Interviewer: The target is a putative endoribonuclease MazF from Actinomycetes: MNRGEIWTVAGGVYAGKPRPAVIVQDDLFDATRSVTVAPMTSALLDAPLMRIRIAGRDGRLSGLDHDSDVMIDKLTTVRRSNVHARVGRLTAEQVVEVERAMMAFLGLAR

The starting antibody Fv, numbered sequentially along each chain, is: VH: QVQLQESGPGLVKPSETLSLTCAVSGHSIVSSYRWGWIRQPPGRGLEWIGSILYEGPTFTNPSLKSRATISVDTSKNQFSLKLNSVTAADTAVYYCARIRGVELSMEYWGQGTLVTVSS VL: DIQLTQSPSFLSASVGDRVTIICRASQGIIMALAWYQQKPGKAPKLLIYAADDLQSGVPSRFSGSGSGTEFTLTISSLQPEDFATYYCQQYLNNLLTFGQGTKVEIK

This is the structural model for those sequences.
């Protein structure tokens, strides 16, 4: 489980059906009991810096059935035991977009 | 529309290798889906053999992991199963399937091919 | 390794009956469960995914429910084309498993 990978999350705050999420936590912190993720949704919203679109072409690495947004405004920390199946991964370019968006959203890009 | 078709020998001798190919049409095998093999002995239930992500790991039923290999041929838009050291217990109808990336369910199936392991 | 046990193994019913099939998991799988229908000589057909989501093109008389370790497939009014074998399948992690099947026969 590494930063930029997409995994299913279910249980805890994701009670019910498995949902895809991007691992956004740095690999340096791989021994924590919990991991911080950015949830993904197929309920697309055109909101730059809060939503990073993973389109069908780029979705070949993502493992996703449909175009999806990475939800920068919904960063969530979950137990590692609630992270279940590997779906895919982001491209290096997409990881940079997510990083930039998180810095902007959290006010760290100044 | 997606179609999957299994092909390979219908008869395999004990101790030899069972080798099957699944031809995929109407969709690229270089995609976000998993590609899987499932078998069903005559009169018995379904058993998942394994699946492969195009640019990712292979997952295999632990009971078959030492004998089963799944691979992809992108130039032919096909994926394959090899099962080593077969016995009569490996006699079954073999299905290939396209597996969704999140719900990991078998949305599309091939028609199945019977493989008989016999002298 | 997650084992699935279906009950009953065989069920005899008449057209118009309400049919209920149960799938029990050896450990919690949340809602990561699918149901399939298989007729003799045919490949299985996906009916339900995510425990209660109906696959496109599947008649609304089919429904699923449950979470955790116990799941139910219901056919509200059995039709002649519904006499088949039904399988549950879990997909919580990367290692998939099927239940042993439930054969629904004409009474």
């Amino acid at each position: 489980m590494n930063r930029g990978e997409i995994w299913t999350v279910a249980g805890g705050v994701y009670a019910g059906k498995p949902r895809p999420a991007v691992i956004v936590q740095d690999d340096l912190f791989d021994a924590t009991r919990s991991v911080t993720v950015a949830p993904m949704t197929s309920a697309l919203l055109d909101a730059p810096l809060m939503r990073i679109r993973i389109a069908g072409r780029d979705g070949r690495l993502s493992g996703l059935d449909h175009d999806s947004d990475v939800m920068i405004d919904k960063l969530t920390t979950v137990r590692r035991s609630n992270v279940h199946a590997r779906v895919g991964r982001l491209t290096a370019e997409q990881v940079v977009e997510v990083e930039r968006a998180m810095m902007a959203f959290l006010g760290l890009a100044r | 529309q997606v179609q999957l078709q299994e092909s390979g020998p219908g008869l395999v001798k004990p101790s030899e290798t069972l080798s099957l190919t699944c031809a995929v049409s109407g969709h690229s095998i270089v995609s976000s889906y998993r590609w899987g093999w499932i078998r069903q002995p005559p009169g018995r239930g379904l058993e998942w053999i394994g699946s492969i992500l195009y640019e990712g790991p292979t997952f295999t039923n632990p009971s078959l992991k030492s004998r089963a290999t799944i691979s992809v041929d992108t130039s032919k838009n096909q994926f394959s199963l090899k099962l080593n050291s077969v016995t009569a217990a490996d006699t079954a109808v073999y299905y290939c399937a396209r597996i969704r990336g999140v719900e990991l369910s078998m949305e599309y199936w091939g028609q199945g091919t019977l493989v008989t392991v016999s002298s | 390794d997650i084992q699935l046990t279906q009950s009953p193994s065989f069920l005899s019913a008449s057209v118009g009956d309400r049919v209920t099939i149960i799938c029990r998991a050896s450990q919690g799988i949340i809602m990561a469960l699918a149901w399939y229908q298989q007729k003799p000589g045919k490949a299985p057909k996906l009916l339900i995914y995510a425990a209660d989501d109906l696959q496109s093109g599947v008649p609304s008389r089919f429904s699923g429910s449950g979470s955790g370790t116990e799941f139910t497939l219901t056919i509200s009014s059995l039709q002649p084309e519904d006499f088949a074998t039904y399988y549950c399948q879990q997909y919580l992690n990367n290692l998939l498993t099927f239940g042993q099947g439930t054969k629904v026969e004409i009474k």

Designer: All structures and binding outcomes here are computed predictions, not measurements.

Interviewer: What happens with VL N94L?

Designer: The modelled interaction gets much weaker. In CDR-L3, Asn94 rests against the target's Ala85, whereas the leucine variant has no reliable pose. That suggests the site needs something about asparagine's shape or polar amide.

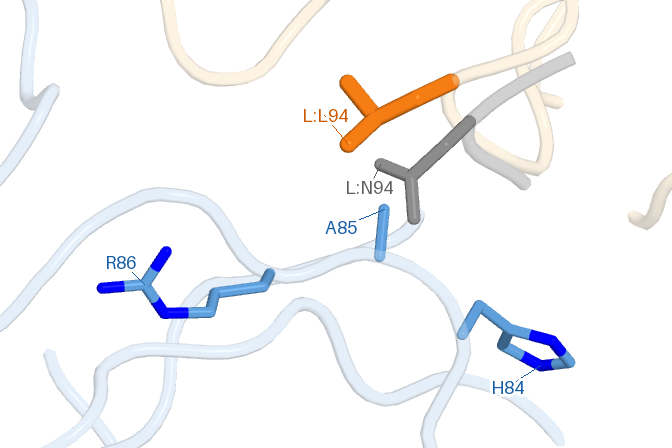
VL N94L near target His84, Ala85 and Arg86, with the old side chain gray, the new one orange and target residues blue. Dashes in these pictures mark polar contacts in a single prediction; the discussion ignores those that don't recur across predictions.

Interviewer: And VL D52G with VL N94H?

Designer: Again the modelled interaction is far weaker, with no dependable pose. Glycine gives up the salt bridge from Asp52, in CDR-L2, to target Lys17, while histidine puts a ring beside Ala85. Either could be responsible.

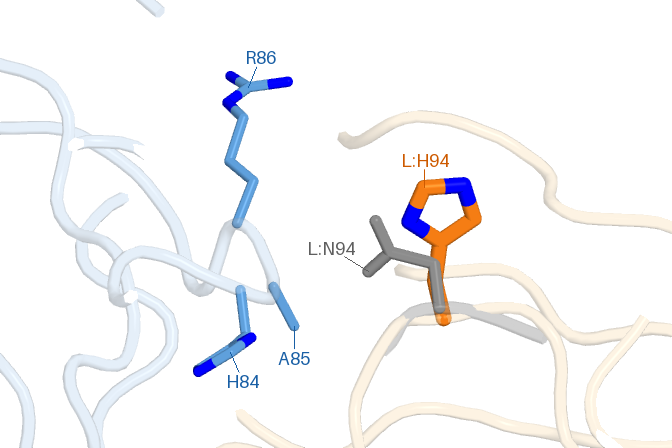
VL N94H beside target His84, Ala85 and Arg86.

Interviewer: What about VH Y33F and VL D53E?

Designer: The modelled interaction stays about the same, so neither is kept. In CDR-H1, Phe33 grazes target Asp65 as tyrosine does, and also brushes Arg57. VL Glu53 preserves the salt bridge to target Lys17, so this position seems to accept either acid.

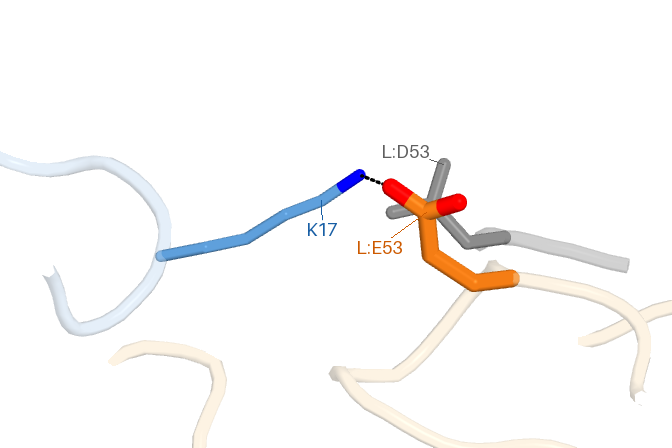
VL D53E with target Lys17.

Interviewer: Suppose VL takes I30D and L92Y.

Designer: There is no real change in the modelled interaction, and the parent stays. Asp30, in CDR-L1, lies against target Ala10 and Gly16 just as isoleucine does. Tyr92, in CDR-L3, keeps leucine's packing on target His84 and adds a hydrogen bond. VH Arg100 also gains contact with target Asp65, and VL Met31 a backbone hydrogen bond with Gly16, without a net benefit.

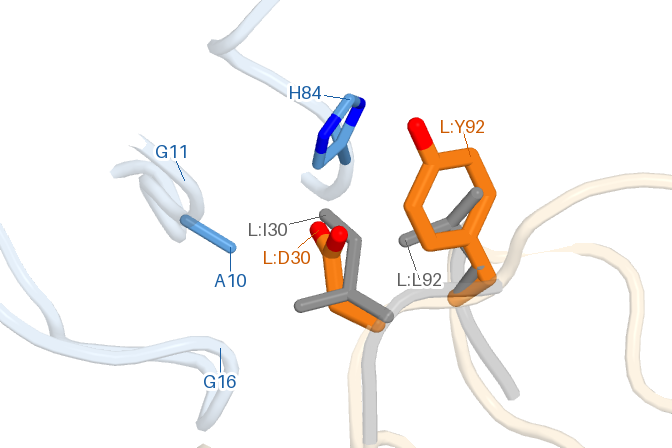
VL I30D and L92Y near target Ala10, Gly11, Gly16 and His84.

Interviewer: And VL I30V alone?

Designer: That strengthens the modelled interaction and becomes the parent. Valine covers the same target residues, Ala10 and Gly16, and VH Pro57 now meets target Arg86. A smaller side chain may let the Fv settle differently, but the local contacts don't explain the gain.

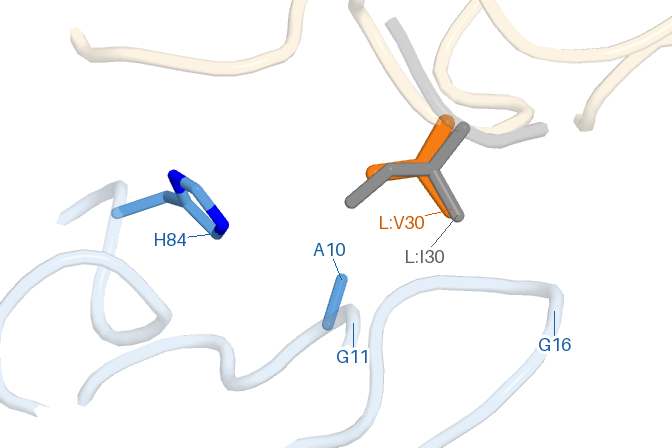
VL I30V near target Ala10, Gly11, Gly16 and His84.

Interviewer: How do VH R100N and VL D52E fare?

Designer: The modelled interaction weakens sharply, and the pose becomes uncertain. In the parent, Arg100 in CDR-H3 forms a salt bridge with target Asp65, which neutral asparagine cannot do. Glu52 keeps the charge facing Lys17 but lengthens the side chain. Their effects can't be separated.

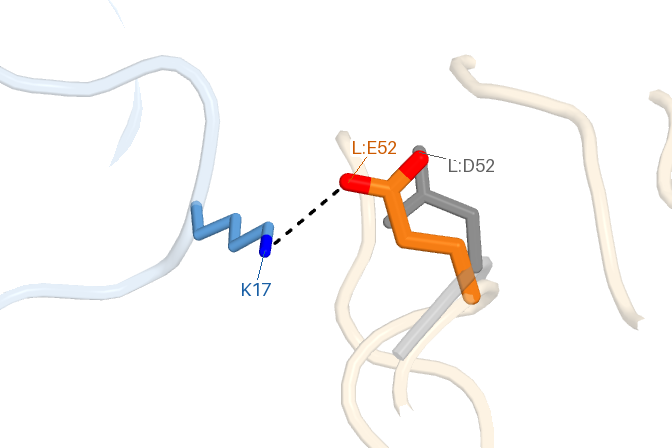
VL D52E with target Lys17.

Interviewer: What about VL D52Y plus VL N94T?

Designer: They give a much weaker modelled interaction, with no trustworthy pose. Tyrosine removes the charge that pairs with target Lys17. In this parent, Asn94 both touches target Ala85 and hydrogen-bonds to the backbone of Arg86, and the shorter, branched threonine may not reproduce that geometry.

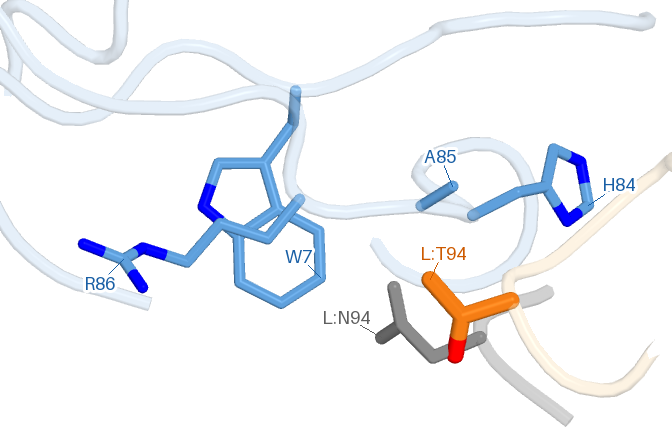
VL N94T among target Trp7, His84, Ala85 and Arg86.

Interviewer: And VH G101A with VL L92G?

Designer: The modelled interaction falls off steeply, leaving the placement unresolved. Gly101, in CDR-H3, just skims target Gly63 and Val87, and even a methyl group could restrict the loop. Glycine at VL 92, meanwhile, removes the side chain that leans on target His84.

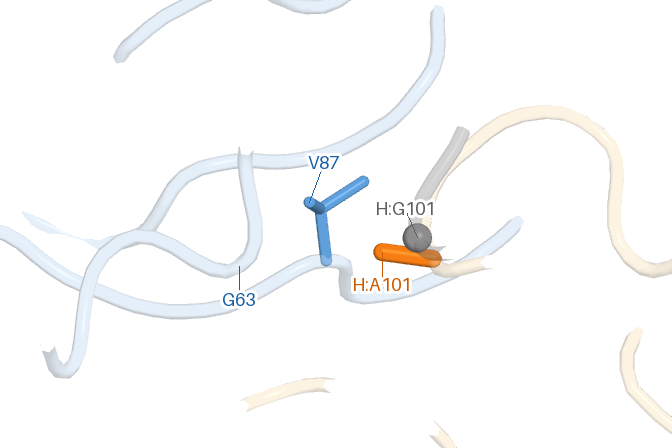
VH G101A near target Gly63 and Val87.

Interviewer: What do VH V30P and R100Y do?

Designer: They make the modelled interaction far weaker, with no credible pose. Val30 only brushes target Arg60, though proline might distort CDR-H1. Tyrosine at 100 cannot supply the positive charge that pairs with target Asp65.

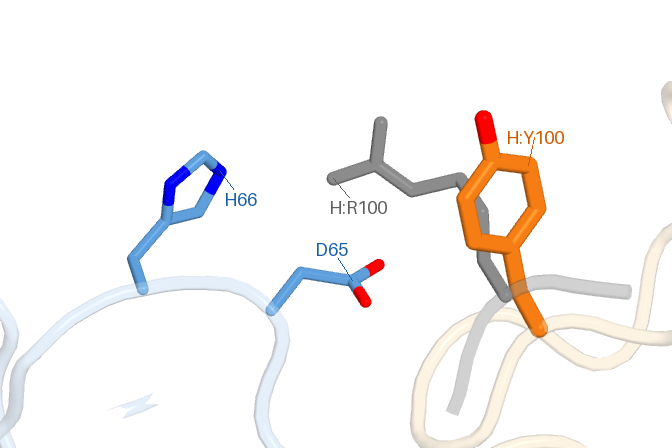
VH R100Y near target Asp65 and His66.

Interviewer: How about VH L53S with VL D52F?

Designer: The modelled interaction is much weaker here too, and no pose is convincing. Leu53, in CDR-H2, has only slight contact with target Val87, though it might support its own loop. Phenylalanine leaves target Lys17 without its partner at VL 52, a plausible but unproven cause.

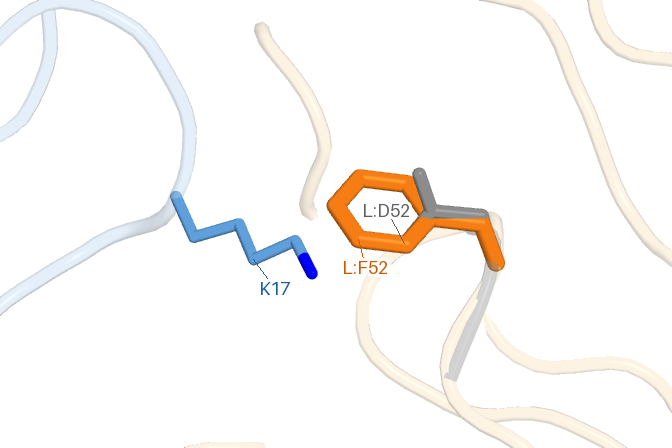
VL D52F with target Lys17, the variant laid onto the parent's pose.

Interviewer: Take VH S32D and E55Y.

Designer: The modelled interaction gets weaker. Ser32, in CDR-H1, nestles against target Gly63 and Leu64 and hydrogen-bonds to the Leu64 backbone. Aspartate touches Arg60 and Gly63 but loses that bond, perhaps because it lacks serine's hydroxyl. Tyr55 contacts target Leu61 as glutamate does, while VH Pro57 leaves Arg86.

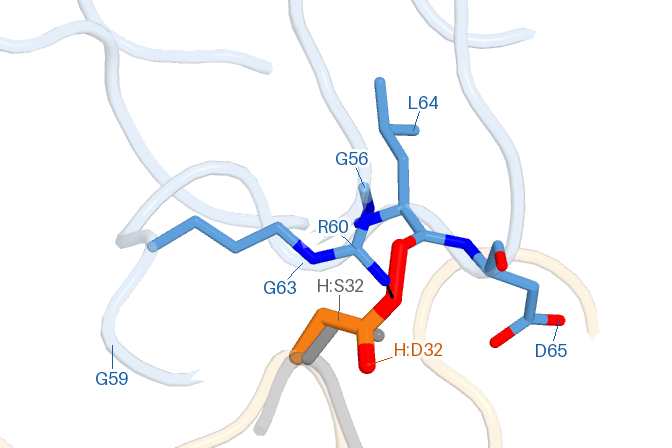
VH S32D among target Gly56, Gly59, Arg60, Gly63, Leu64 and Asp65.

Interviewer: What comes of VH Y54W and V102F?

Designer: A weaker modelled interaction. Tyr54, in CDR-H2, hardly reaches target Arg60, while tryptophan packs against it and hydrogen-bonds to its backbone. Phe102, in CDR-H3, keeps valine's contacts with target Pro20 and Val87 and adds Leu64. VH Ser32 gains target Gly59, but VH Pro57 loses Arg86. The added bulk may shift the Fv, though the contacts give no clear answer.

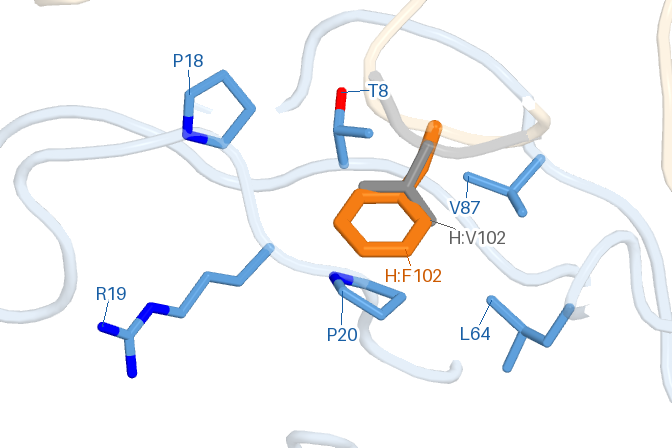
VH V102F among target Thr8, Pro18, Arg19, Pro20, Leu64 and Val87.

Interviewer: And VL L92Y with VL N94V?

Designer: The modelled interaction weakens greatly, with no reliable pose. Tyr92 is tolerated beside target His84 in the round with I30D, so suspicion falls on valine, whose side chain cannot replace Asn94's hydrogen bond to the Arg86 backbone.

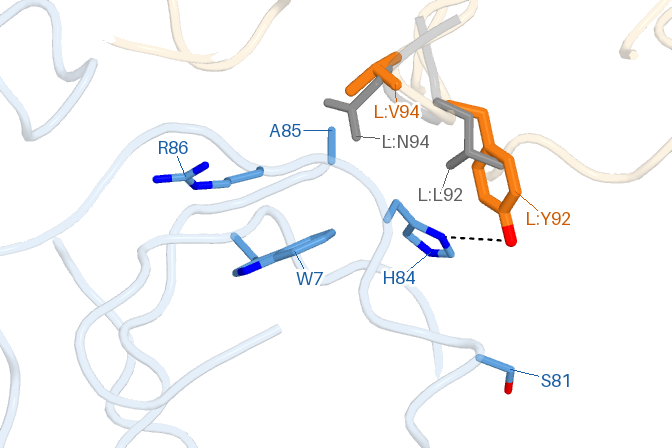
VL L92Y and N94V near target Trp7, Ser81, His84, Ala85 and Arg86.

Interviewer: What about VH G101E by itself?

Designer: It weakens the modelled interaction. Where glycine skims target Gly63 and Val87, glutamate presses on Leu64 and Asp65. It hydrogen-bonds to the Asp65 backbone, but also brings like charges together, and neighbouring VH Val102 loses target Pro20 and Val87. A side chain here probably displaces the loop, which would fit the alanine round too.

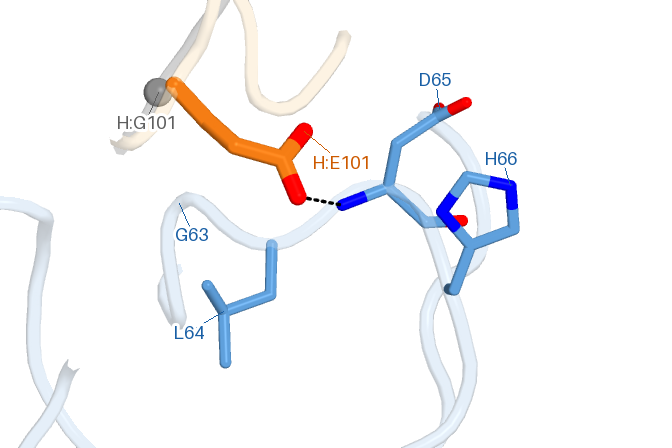
VH G101E near target Gly63, Leu64, Asp65 and His66.

Interviewer: How do VH S31Y and Y54M turn out?

Designer: The modelled interaction grows stronger, and both go into the parent. Ser31, in CDR-H1, only grazes target Gly59 and Arg60, whereas tyrosine packs on Arg57, and aromatic rings often sit well against arginine. Met54 gives up tyrosine's faint contact with Arg60 and makes no lasting one. Neither mutation is tested alone, so they share the credit.

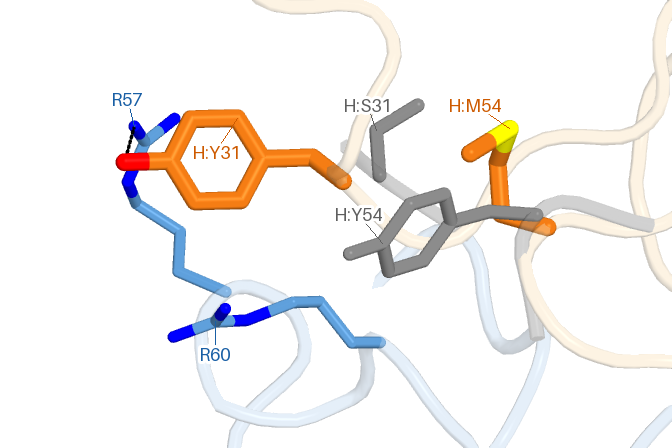
VH S31Y and Y54M near target Arg57 and Arg60.

Interviewer: And VH E55G with G56D?

Designer: This pair makes the modelled interaction stronger and is carried forward. In CDR-H2, a light touch from Glu55 on target Leu61 gives way to one from glycine on Arg89. Position 56, previously without steady contact, now packs on target Arg86 and forms a salt bridge with it. VH Arg34 hydrogen-bonds to the target's Val87 backbone, and VH Arg100 regains its salt bridge with Asp65. Arg34 also comes close to Arg86, a repulsion the relocated acid may offset.

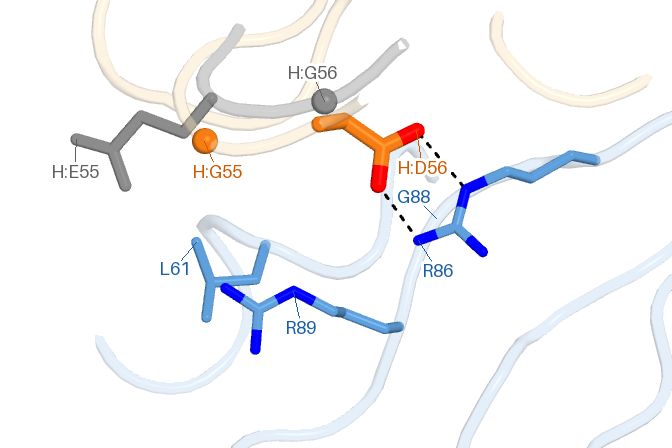
VH E55G and G56D near target Leu61, Arg86, Gly88 and Arg89.

Interviewer: What happens with VH R100H and VL D52Y?

Designer: The modelled interaction becomes far weaker. His100 hydrogen-bonds to target Asp65 in place of arginine's salt bridge, and Tyr52 loses Lys17 with no steady contact to replace it. VH Tyr33 gains a hydrogen bond to Asp65 and VH Glu103 no longer sits near that like charge, but backbone hydrogen bonds disappear from VH Gly101 to Asp65 and from VL Met31 to target Gly16. Neutral substitutes seem a poor trade for these charge pairs.

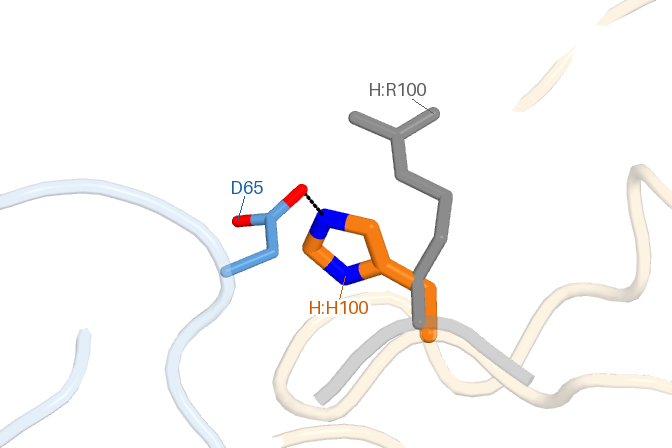
VH R100H with target Asp65.

Interviewer: Which design comes out best overall?

Designer: The one with VL I30V and VH S31Y, Y54M, E55G and G56D. Its modelled interaction is far stronger than the starting design's, and its interface is confidently predicted: VH: QVQLQESGPGLVKPSETLSLTCAVSGHSIVYSYRWGWIRQPPGRGLEWIGSILMGDPTFTNPSLKSRATISVDTSKNQFSLKLNSVTAADTAVYYCARIRGVELSMEYWGQGTLVTVSS VL: DIQLTQSPSFLSASVGDRVTIICRASQGIVMALAWYQQKPGKAPKLLIYAADDLQSGVPSRFSGSGSGTEFTLTISSLQPEDFATYYCQQYLNNLLTFGQGTKVEIK

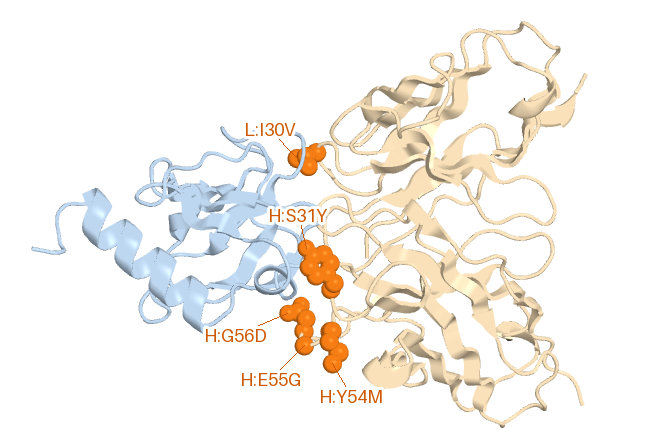
The whole final complex, target pale blue and binder pale orange, with side chains that differ from the start as orange spheres.

Interviewer: So what does this target want from a binder?

Designer: The predictions favor matching its charges: VL Asp52 and an acid at VL 53 for Lys17, VH Arg100 for Asp65, and VH Asp56 for Arg86. They also favor small polar residues that reach its backbone, with VL Asn94 at Arg86 and VH Ser32 at Leu64.

For packing, they favor VH Tyr31 against Arg57, VH Val102 on Pro20 and Val87, VL Val30 on Ala10 and Gly16, and leucine or tyrosine at VL 92 against His84.

They disfavor replacing VL Asn94 or putting a side chain, especially an acid, at VH Gly101. Changing VL Asp52 or VH Arg100, or enlarging VH Ser32 or Val102, also looks costly, although that evidence comes only from paired mutations.